Student: A tryptophan flanked by two prolines sits beside a highly charged helix on this target, a thioredoxin-like fold domain-containing protein from Emiliania huxleyi. What does an antibody Fv need to bind there?

The target sequence is: LDGVEVLGLYFSASWCAPCVETTPLLASAYASLRSRGKGLELLLVPQDRSEAAFDEYRGRMPWPSLTLGGQLPAALMGHYQVTSLPALVLLDKSGALI

The starting antibody is: VH: EVKLLESGPGLVQPSQTLSLTCTVSGFSLTDYGVSWVRQPPGKGLEWIAAIWSDGYKLYNSALKSRLSINRDTSKSQVFLKMNSLQTEDTAIYFCTRGGGSKSREYWGPGTMVTVSS VL: DIQMTQSPPSLSASLGDKVTITCQASQDVFDRLAWYQQKPGKAPRQLIRYASSLLLGTPSRFSGSGSGRDFSFSISNVASEDIASYYCLQRLGTYTFGAGTKLEIK

Predicted structure:
């Protein structure tokens, strides 16, 4: 994660219609910022209900993903009080909410 | 038991439109997407298009202007159309369903399409 | 879109050899790369998903490694049943197969 100034946690799922609409816009913005050398990284926090749906959906995102169904995605939902999808939580270098 | 079966016209003439059907059983199209892959005789694999479980469509960019993928989830069928056929479109056409960590991919046996005058 | 450069186009190996096939993507595809085997006259079979994860039924002598742009696939202790063509497939955005590698036993 060297050179990362901002980490964006992207809470999303393919069953969520607003998520499906948002993802391509976020992908375009991410590509633009990355090409200009900005220190932004995104990480998918997956909320899909099956591995098949997860595999299909994450292929639309040019950033890394957490593992589906682990304890970490659920813990992050609770910690950052994410109650609806999509959500984007931005963190600085120290992990503090921006 | 998961199965996929392609059906198509076999022989078609250049400039015509190819219509292929993938009939699936043993799973729902709302649970798993389906892809089309072709292979010209003696050549490598070429991914063509997919329709995912949520209905999201993907196309090979070089072929996109000639392709259309659709499905009828109630009939368990996926349809591929390709316009303006050329002899280079001669290939075996496969449909396939993705797998996972505990489930393998499934492929149909393929259907040969020959584009010739 | 994303180009996949697969090398070599063909390999000739002796039984028991270790062989390595590479794929290079034109841009970062993270871990979204799979490896396939296709025996003559048959549909392809997925051996490895997410660069290095062997599917159920894939012999442990097969392995995959890499991330980002550069990926390798190896067969240790090549056996006669490994005669096949091998393909990588990138799965970011639209999907792209590598050109393939034909493995023969000499």
């Amino acid at each position: 994660l060297d050179g990362v100034e901002v980490l964006g946690l992207y809470f999303s799922a393919s069953w969520c219609a607003p998520c499906v609409e948002t993802t391509p816009l976020l992908a375009s913005a991410y590509a633009s910022l990355r090409s200009r050398g900005k220190g932004l990284e995104l990480l998918l926090v997956p909320q899909d209900r099956s591995e098949a749906a997860f595999d299909e959906y994450r292929g639309r995102m040019p950033w890394p993903s957490l593992t589906l169904g682990g304890q970490l995605p659920a813990a992050l939902m609770g910690h950052y009080q994410v109650t609806s999808l999509p959500a984007l939580v931005l963190l600085d270098k120290s992990g503090a909410l921006i | 038991e998961v199965k996929l079966l392609e059906s198509g016209p076999g022989l078609v003439q250049p400039s015509q439109t190819l219509s292929l059907t993938c009939t699936v059983s043993g799973f729902s199209l709302t649970d798993y997407g389906v892809s089309w892959v072709r292979q010209p005789p003696g050549k490598g694999l070429e991914w063509i298009a997919a329709i995912w479980s949520d209905g999201y469509k993907l196309y090979n960019s070089a072929l996109k202007s000639r392709l259309s993928i659709n499905r009828d989830t109630s009939k368990s069928q996926v349809f591929l159309k390709m316009n303006s056929l050329q002899t280079e479109d001669t290939a075996i056409y496969f449909c396939t369903r993705g797998g996972g960590s505990k489930s393998r991919e499934y492929w149909g046996p393929g259907t040969m399409v020959t584009v010739s005058s | 879109d994303i180009q996949m450069t697969q090398s070599p186009p063909s390999l000739s190996a002796s039984l028991g050899d270790k062989v390595t096939i590479t794929c290079q993507a034109s841009q970062d595809v993270f871990d979204r790369l799979a490896w396939y085997q296709q025996k003559p006259g048959k549909a392809p079979r997925q051996l490895i998903r997410y660069a290095s994860s062997l599917l159920l039924g894939t012999p442990s002598r097969f392995s995959g490694s890499g991330s980002g742009r550069d990926f390798s696939f190896s067969i240790s202790n090549v056996a006669s049943e490994d005669i096949a063509s091998y393909y990588c497939l990138q799965r970011l955005g639209t999907y792209t197969f590598g050109a393939g590698t034909k493995l023969e036993i000499k």

Tutor: That tryptophan is target W63, and the helix spans target E51 to R60. Numbering runs sequentially along each chain, without an antibody scheme. All structures and binding outcomes here come from computation, not measurement.

Student: Do heavy-chain W52Y, S53D and G99M with light-chain Y50H compromise recognition of the target?

Tutor: Yes, predicted recognition is severely compromised. Originally, heavy-chain W52 rests against target E56, heavy-chain S53 hydrogen-bonds to it, and heavy-chain G99 grazes target D55. Light-chain Y50 hydrogen-bonds to target D55 and R58. The mutant has no reliable pose, though repulsion between the new aspartate and target E56 is plausible.

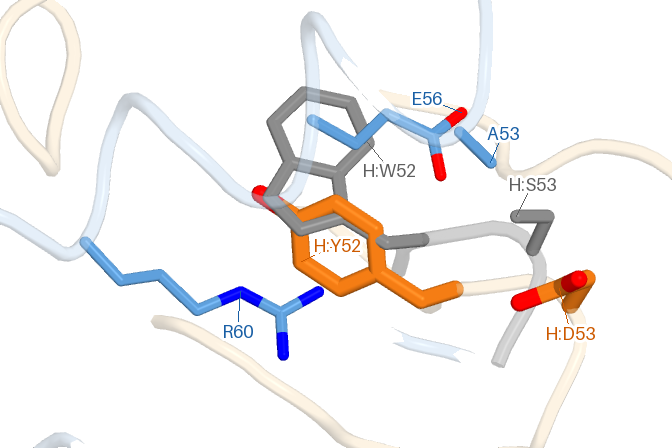
Heavy-chain S53D and W52Y are overlaid on the earlier pose, with old side chains gray, new ones orange and target A53, E56 and R60 blue. Each close-up shows one of several predicted models, with close polar atoms joined by dashes; the description keeps to bonds found in a majority of the models.

Student: Hypothetically, would heavy-chain G100F and S101A with light-chain Y50N make binding worse or better?

Tutor: Worse, by prediction. The phenylalanine adds packing against target E51 and A52, but the alanine gives up serine's hydrogen bonds to target E51. Light-chain N50 bonds only to target R58, and light-chain R49 loses its salt bridges to target E51 and D55. The polar losses may outweigh the packing, and the start remains the running best.

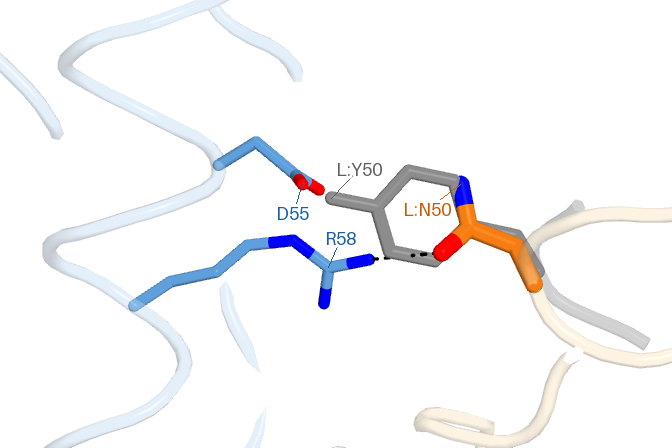
Light-chain Y50N is shown with target D55 and R58.

Student: What is the expected outcome of heavy-chain S53H with light-chain Y50D, relative to the running best?

Tutor: Likely improved, so both carry forward. Histidine keeps serine's bonding to target E56, adds a hydrogen bond to target S14, and lies against target A53 and E56. Light-chain D50 trades tyrosine's contacts for a salt bridge to target R58, although it sits near the like-charged target D55. Two links to target E51 disappear, and histidine's longer reach may compensate.

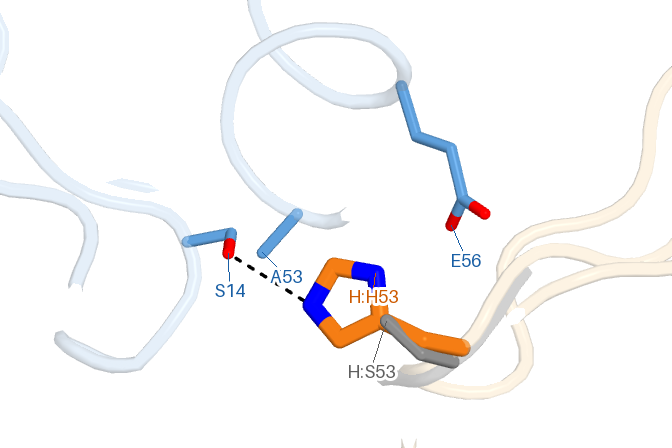
Heavy-chain S53H is shown with target S14, A53 and E56.

Student: What's the effect of heavy-chain W52F, H53S and D54G with light-chain D31N?

Tutor: Negative, and strongly so in the prediction. The histidine goes, as do two salt bridges: heavy-chain D54 to target R60 and light-chain D31 to target R58. The ring against target E56 also shrinks. No dependable pose emerges to show which loss matters.

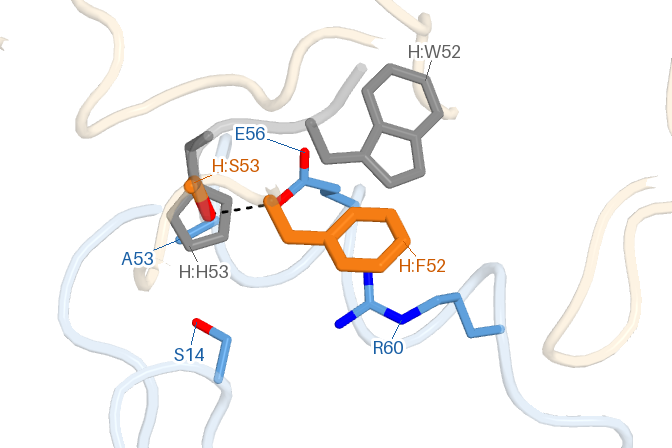
Heavy-chain H53S and W52F appear with target S14, A53, E56 and R60.

Student: Do heavy-chain W52F and S101I with light-chain F30V compromise recognition?

Tutor: No, predicted recognition improves, and all three are kept. Phenylalanine covers target E56 as tryptophan does. Isoleucine exchanges a hydrogen bond to target E51 for packing across target E51, F54 and D55, suggesting that even this acidic patch offers useful nonpolar surface. Light-chain V30 retains target W63 and P64, while light-chain L92 takes over target P62. Heavy-chain K102 gains a salt bridge and backbone hydrogen bond to target E51, though light-chain D31 loses its bridge.

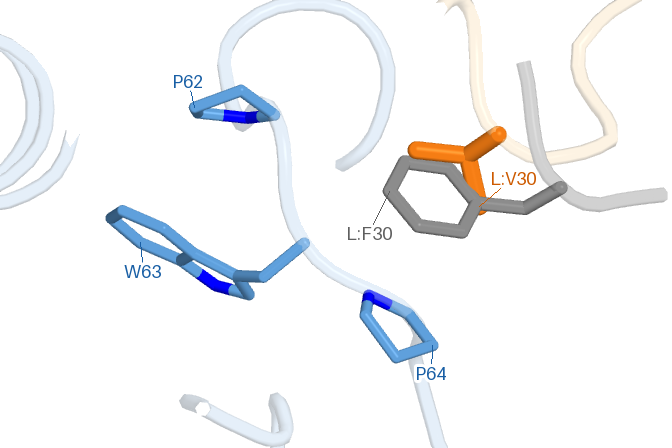
Light-chain F30V is shown with target P62, W63 and P64.

Student: Would heavy-chain F52V with light-chain R32I and D50T make binding worse or better?

Tutor: Much worse, the prediction says, with no trustworthy pose. In the running best, light-chain R32 hydrogen-bonds to the backbone of target R58, M61 and W63, which isoleucine's side chain cannot do. But the ring on target E56 and the salt bridge to target R58 go too, so the cause stays open.

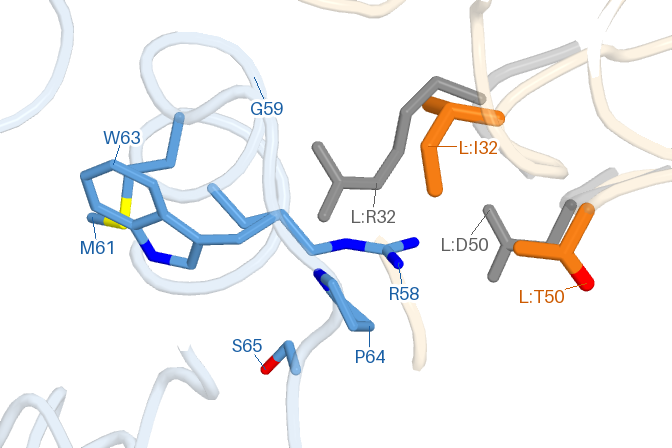
Light-chain R32I and D50T are overlaid on the earlier pose near target R58, M61 and W63.

Student: What should I expect from heavy-chain Y32M and D54A with light-chain R32D?

Tutor: Likely greatly impaired binding relative to the running best. The changes remove the ring against target A52, the bridge to target R60 and the arginine that bonds to the target backbone. Aspartate probably suits those backbone carbonyls poorly, but the mutant's placement is too uncertain to tell.

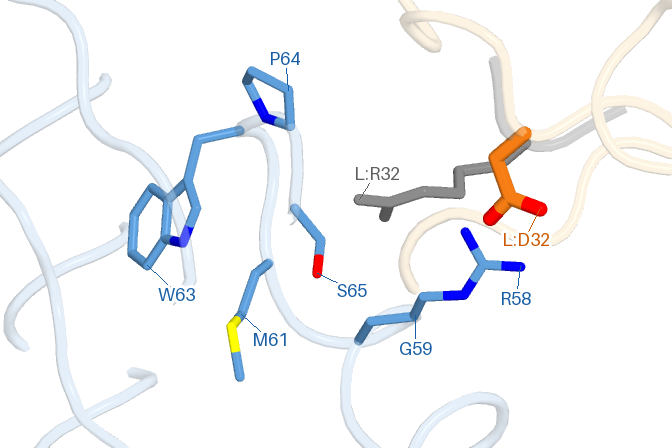
Light-chain R32D is overlaid on the earlier pose near target R58, M61 and W63.

Student: How do heavy-chain D54G and G100D with light-chain V30P affect binding?

Tutor: Negatively, by a large predicted margin. Heavy-chain D100 improves on glycine's faint contacts, meeting target E51 and bonding to the backbone of target A52. However, heavy-chain G54 abandons target R60, the proline slips off target W63 and P64, and heavy-chain H53 and I101 lose packing. One local gain apparently cannot repay such widespread losses.

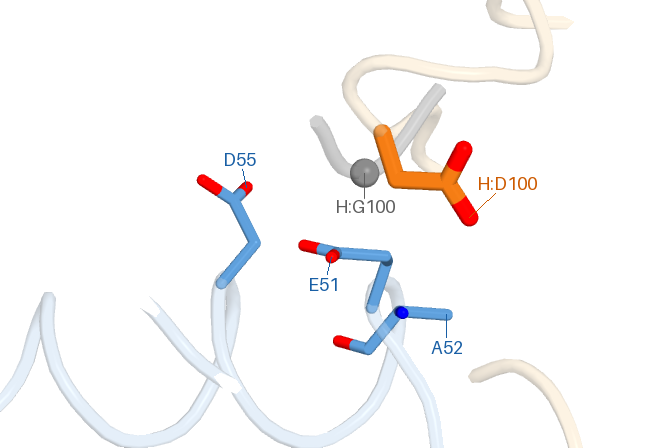
Heavy-chain G100D appears with target E51, A52 and D55.

Student: Do heavy-chain F52H, D54S, Y56E and K102H compromise recognition?

Tutor: Yes, badly, as modelled. The salt bridges to target R60 and E51 vanish and the antibody shifts. Heavy-chain H52 now meets target R60, heavy-chain H102 meets target D55, and the new glutamate lies near the like-charged target E21. Heavy-chain G33 and H53 lose their hydrogen bonds to target E56, which is probably costly.

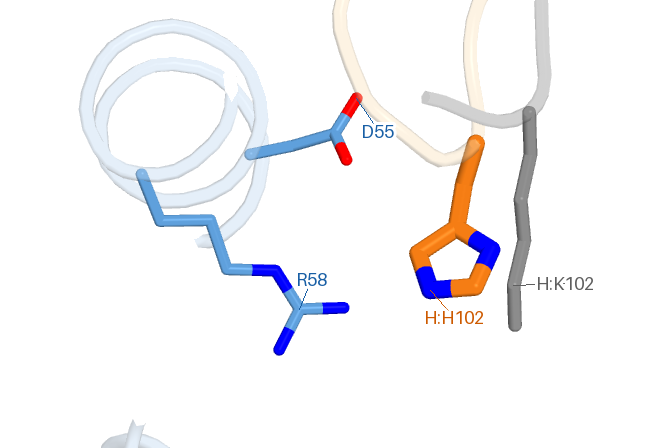
Heavy-chain K102H appears with target D55 and R58, with the old binder overlaid on the new pose.

Student: Hypothetically, is binding worse or better with heavy-chain G100P and light-chain V30N, R91Y and G93A?

Tutor: Predicted to be worse. The proline rests on target D55, but light-chain Y91 forfeits arginine's salt bridge to that residue. Polar light-chain N30 only skims the loop that valine packs against, and heavy-chain I101 and K102 lose contacts with target E51. Light-chain A93 preserves the backbone hydrogen bond to target G59.

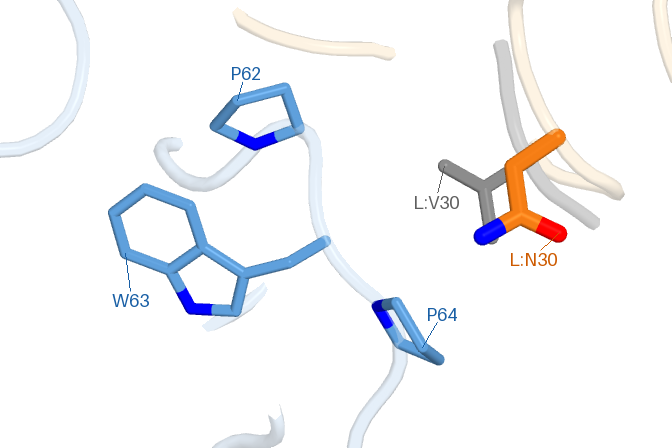
Light-chain V30N is shown with target P62, W63 and P64.

Student: How should heavy-chain I101R with light-chain L92F compare with the running best?

Tutor: Binding is likely impaired. The phenylalanine keeps target P62 and adds target A31, but the pose moves. The arginine gives up isoleucine's packing, makes a backbone hydrogen bond to target D55 and lies against target R58, another positive charge. That repulsion may contribute, as may heavy-chain K102 losing contacts with target E51.

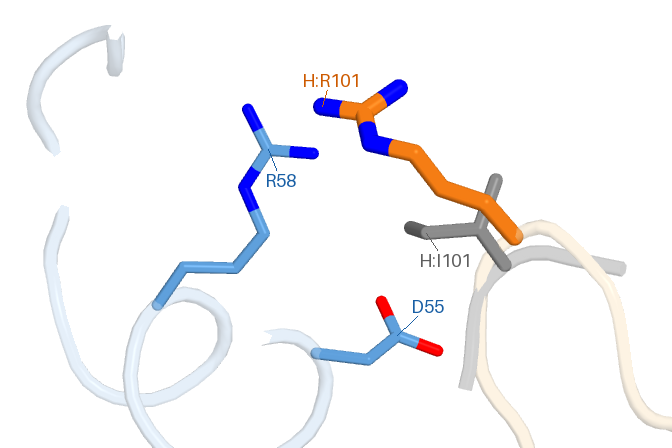
Heavy-chain I101R appears with target D55 and R58, with the old binder overlaid on the new pose.

Student: What's the effect of heavy-chain Y32E with light-chain V30A?

Tutor: Negative, with a large predicted drop. Glutamate still touches target A52 but brings negative charge toward an acidic helix. Alanine seems too short to cover target W63 and P64. Heavy-chain I101 loses packing and heavy-chain K102 its salt bridge, although light-chain D31 regains its bridge to target R58.

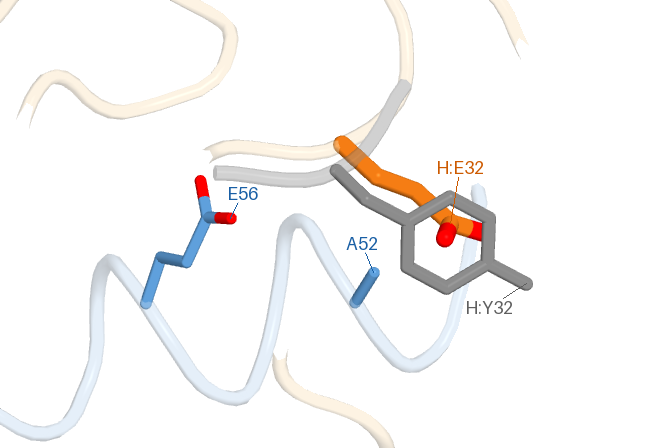
Heavy-chain Y32E is shown with target A52 and E56.

Student: Does heavy-chain F52R with light-chain D50E compromise recognition?

Tutor: Yes, predicted recognition falls sharply, leaving no convincing pose. Arginine might look like a partner for target E56, but it replaces a flat packing surface with a flexible, charged chain. Glutamate lengthens the acid that bridges to target R58. Either could spoil the fit.

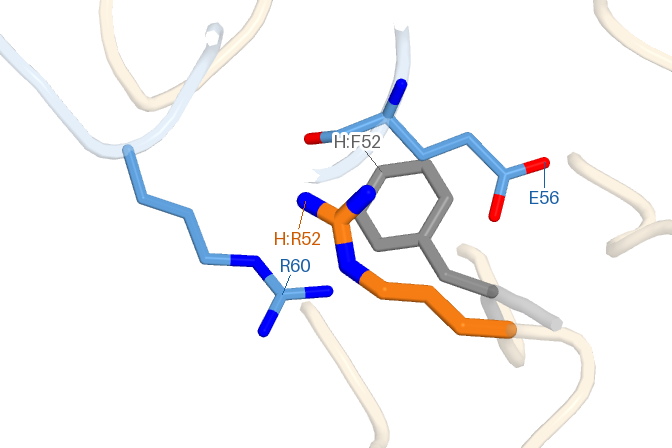
Heavy-chain F52R is overlaid on the earlier pose near target E56 and R60.

Student: Would heavy-chain Y32W, F52L and G100E make this a worse binder or a better one?

Tutor: Worse, as computed. Tryptophan and leucine preserve the packing against target A52 and E56, respectively. The glutamate, however, puts a negative charge beside target E51, where glycine has none. That may explain why nearby heavy-chain K102 loses contacts with target E51 and heavy-chain I101 leaves target D55.

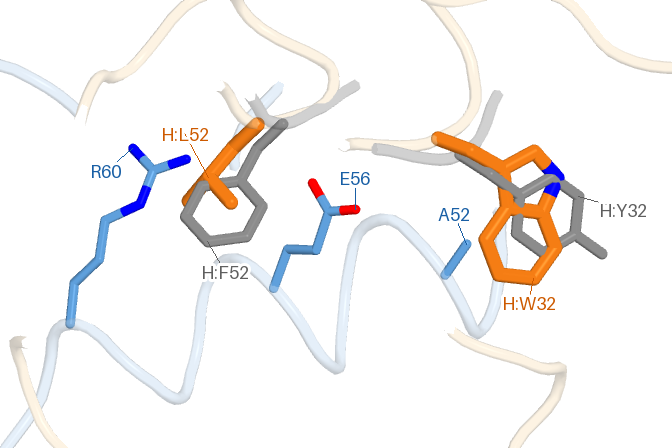
Heavy-chain Y32W and F52L appear with target A52, E56 and R60.

Student: What outcome is expected for heavy-chain D31S and I101W with light-chain L92N?

Tutor: Likely far weaker binding than the running best. The serine still brushes target A52, and the asparagine still meets target P62. Tryptophan engages only target E51, whereas isoleucine also covers target F54 and D55, and heavy-chain K102 loses its salt bridge. The large ring may fit this patch poorly.

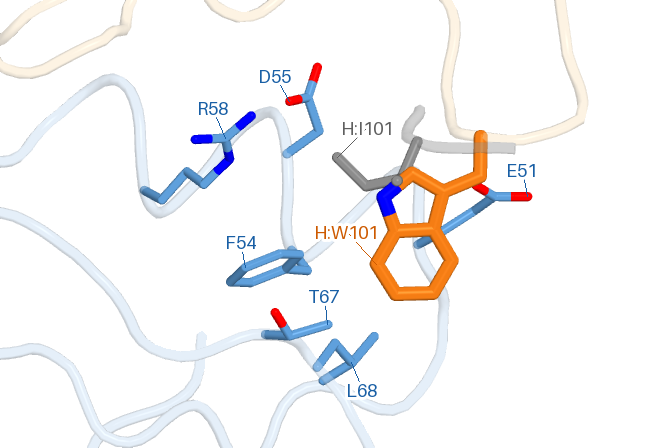
Heavy-chain I101W is shown with target E51, F54 and D55.

Student: What's the effect of heavy-chain G33I and H53N with light-chain D50R?

Tutor: Negative, and the predicted loss is large. The arginine has no lasting contact, perhaps repelled by target R58, the aspartate's partner. The antibody shifts, with isoleucine and asparagine both meeting target E56 and R60. Histidine's bond to target S14 is gone, and heavy-chain D54 and Y56 lose target R60.

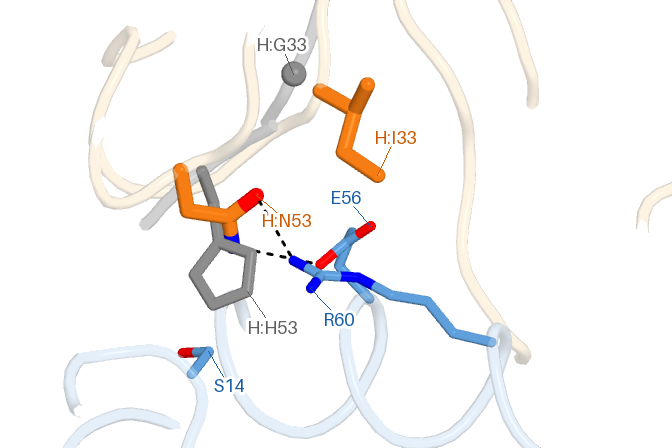
Heavy-chain H53N and G33I appear with target S14, E56 and R60, with the old binder overlaid on the new pose.

Student: Do light-chain R32L, D50Y, S53T and T94P compromise recognition?

Tutor: No, modelled recognition improves, and all four carry forward. Leucine loses arginine's hydrogen bonds to the target backbone but still lies against target R58, now without a like charge. Tyrosine gives up the bridge to target R58 and hydrogen-bonds to target D55, removing another like-charge pairing. Light-chain D31 regains its bridge to target R58, while heavy-chain K102 loses its own to target E51. Reduced repulsion may explain the gain, though light-chain T53 and P94, which have no stable target contact, could act indirectly.

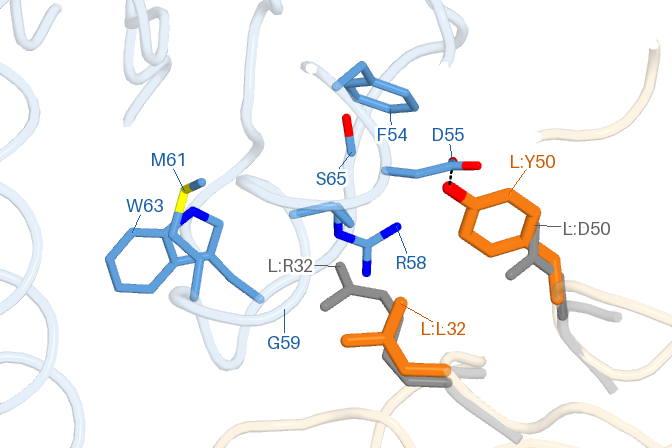
Light-chain R32L and D50Y appear with target D55, R58, M61 and W63.

Student: Hypothetically, would heavy-chain Y32R and D54A with light-chain L32V and L92V make binding worse or better?

Tutor: Far worse, by prediction. The ring against target A52 and the bridge to target R60 are removed, and shorter valines may fail to reach target R58 and P62 as the leucines do. Without a credible pose, that remains inference.

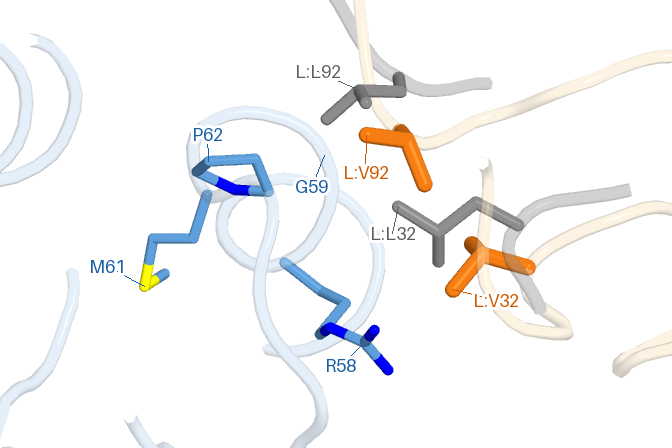
Light-chain L32V and L92V are overlaid on the earlier pose near target R58 and P62.

Student: Which design is best overall?

Tutor: The one with heavy-chain W52F, S53H and S101I and light-chain F30V, R32L, S53T and T94P, with light-chain Y50 restored. It is predicted to bind far better than the start, through a confidently modelled interface.

Its sequence is: VH: EVKLLESGPGLVQPSQTLSLTCTVSGFSLTDYGVSWVRQPPGKGLEWIAAIFHDGYKLYNSALKSRLSINRDTSKSQVFLKMNSLQTEDTAIYFCTRGGGIKSREYWGPGTMVTVSS VL: DIQMTQSPPSLSASLGDKVTITCQASQDVVDLLAWYQQKPGKAPRQLIRYASTLLLGTPSRFSGSGSGRDFSFSISNVASEDIASYYCLQRLGPYTFGAGTKLEIK

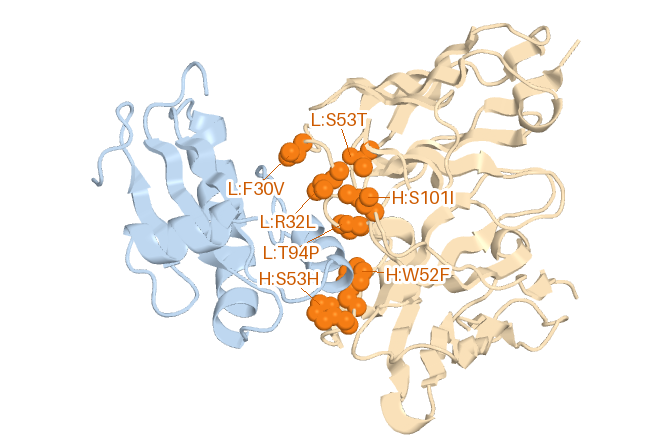
The final complex shows the target in pale blue and the binder in pale orange, with side chains that differ from the start as orange spheres.

Student: So what does this target want from a binder?

Tutor: The changes come in groups, so individual preferences are inferred. The predictions favor surrounding target E56 with heavy-chain G33, a hydrophobic ring such as heavy-chain F52, and heavy-chain H53, which both packs and hydrogen-bonds. They favor acids for the target's arginines: heavy-chain D54, helped by heavy-chain Y56, at target R60, and light-chain D31 at target R58. Target D55 pairs with light-chain R49 and Y50, and target G59 with the backbone of light-chain G93.

For packing, they favor heavy-chain Y32 on target A52 and medium-sized nonpolar side chains elsewhere: heavy-chain I101 on target E51, light-chain L32 on target R58, and light-chain V30 and L92 on the loop around target W63.

They disfavor new acids at heavy-chain positions 32, 53 and 100, arginine or tryptophan at heavy-chain position 101, and arginine at light-chain position 50. Every mutant replacing heavy-chain Y32, D54 or G100 is predicted to bind worse, so the predictions favor keeping them.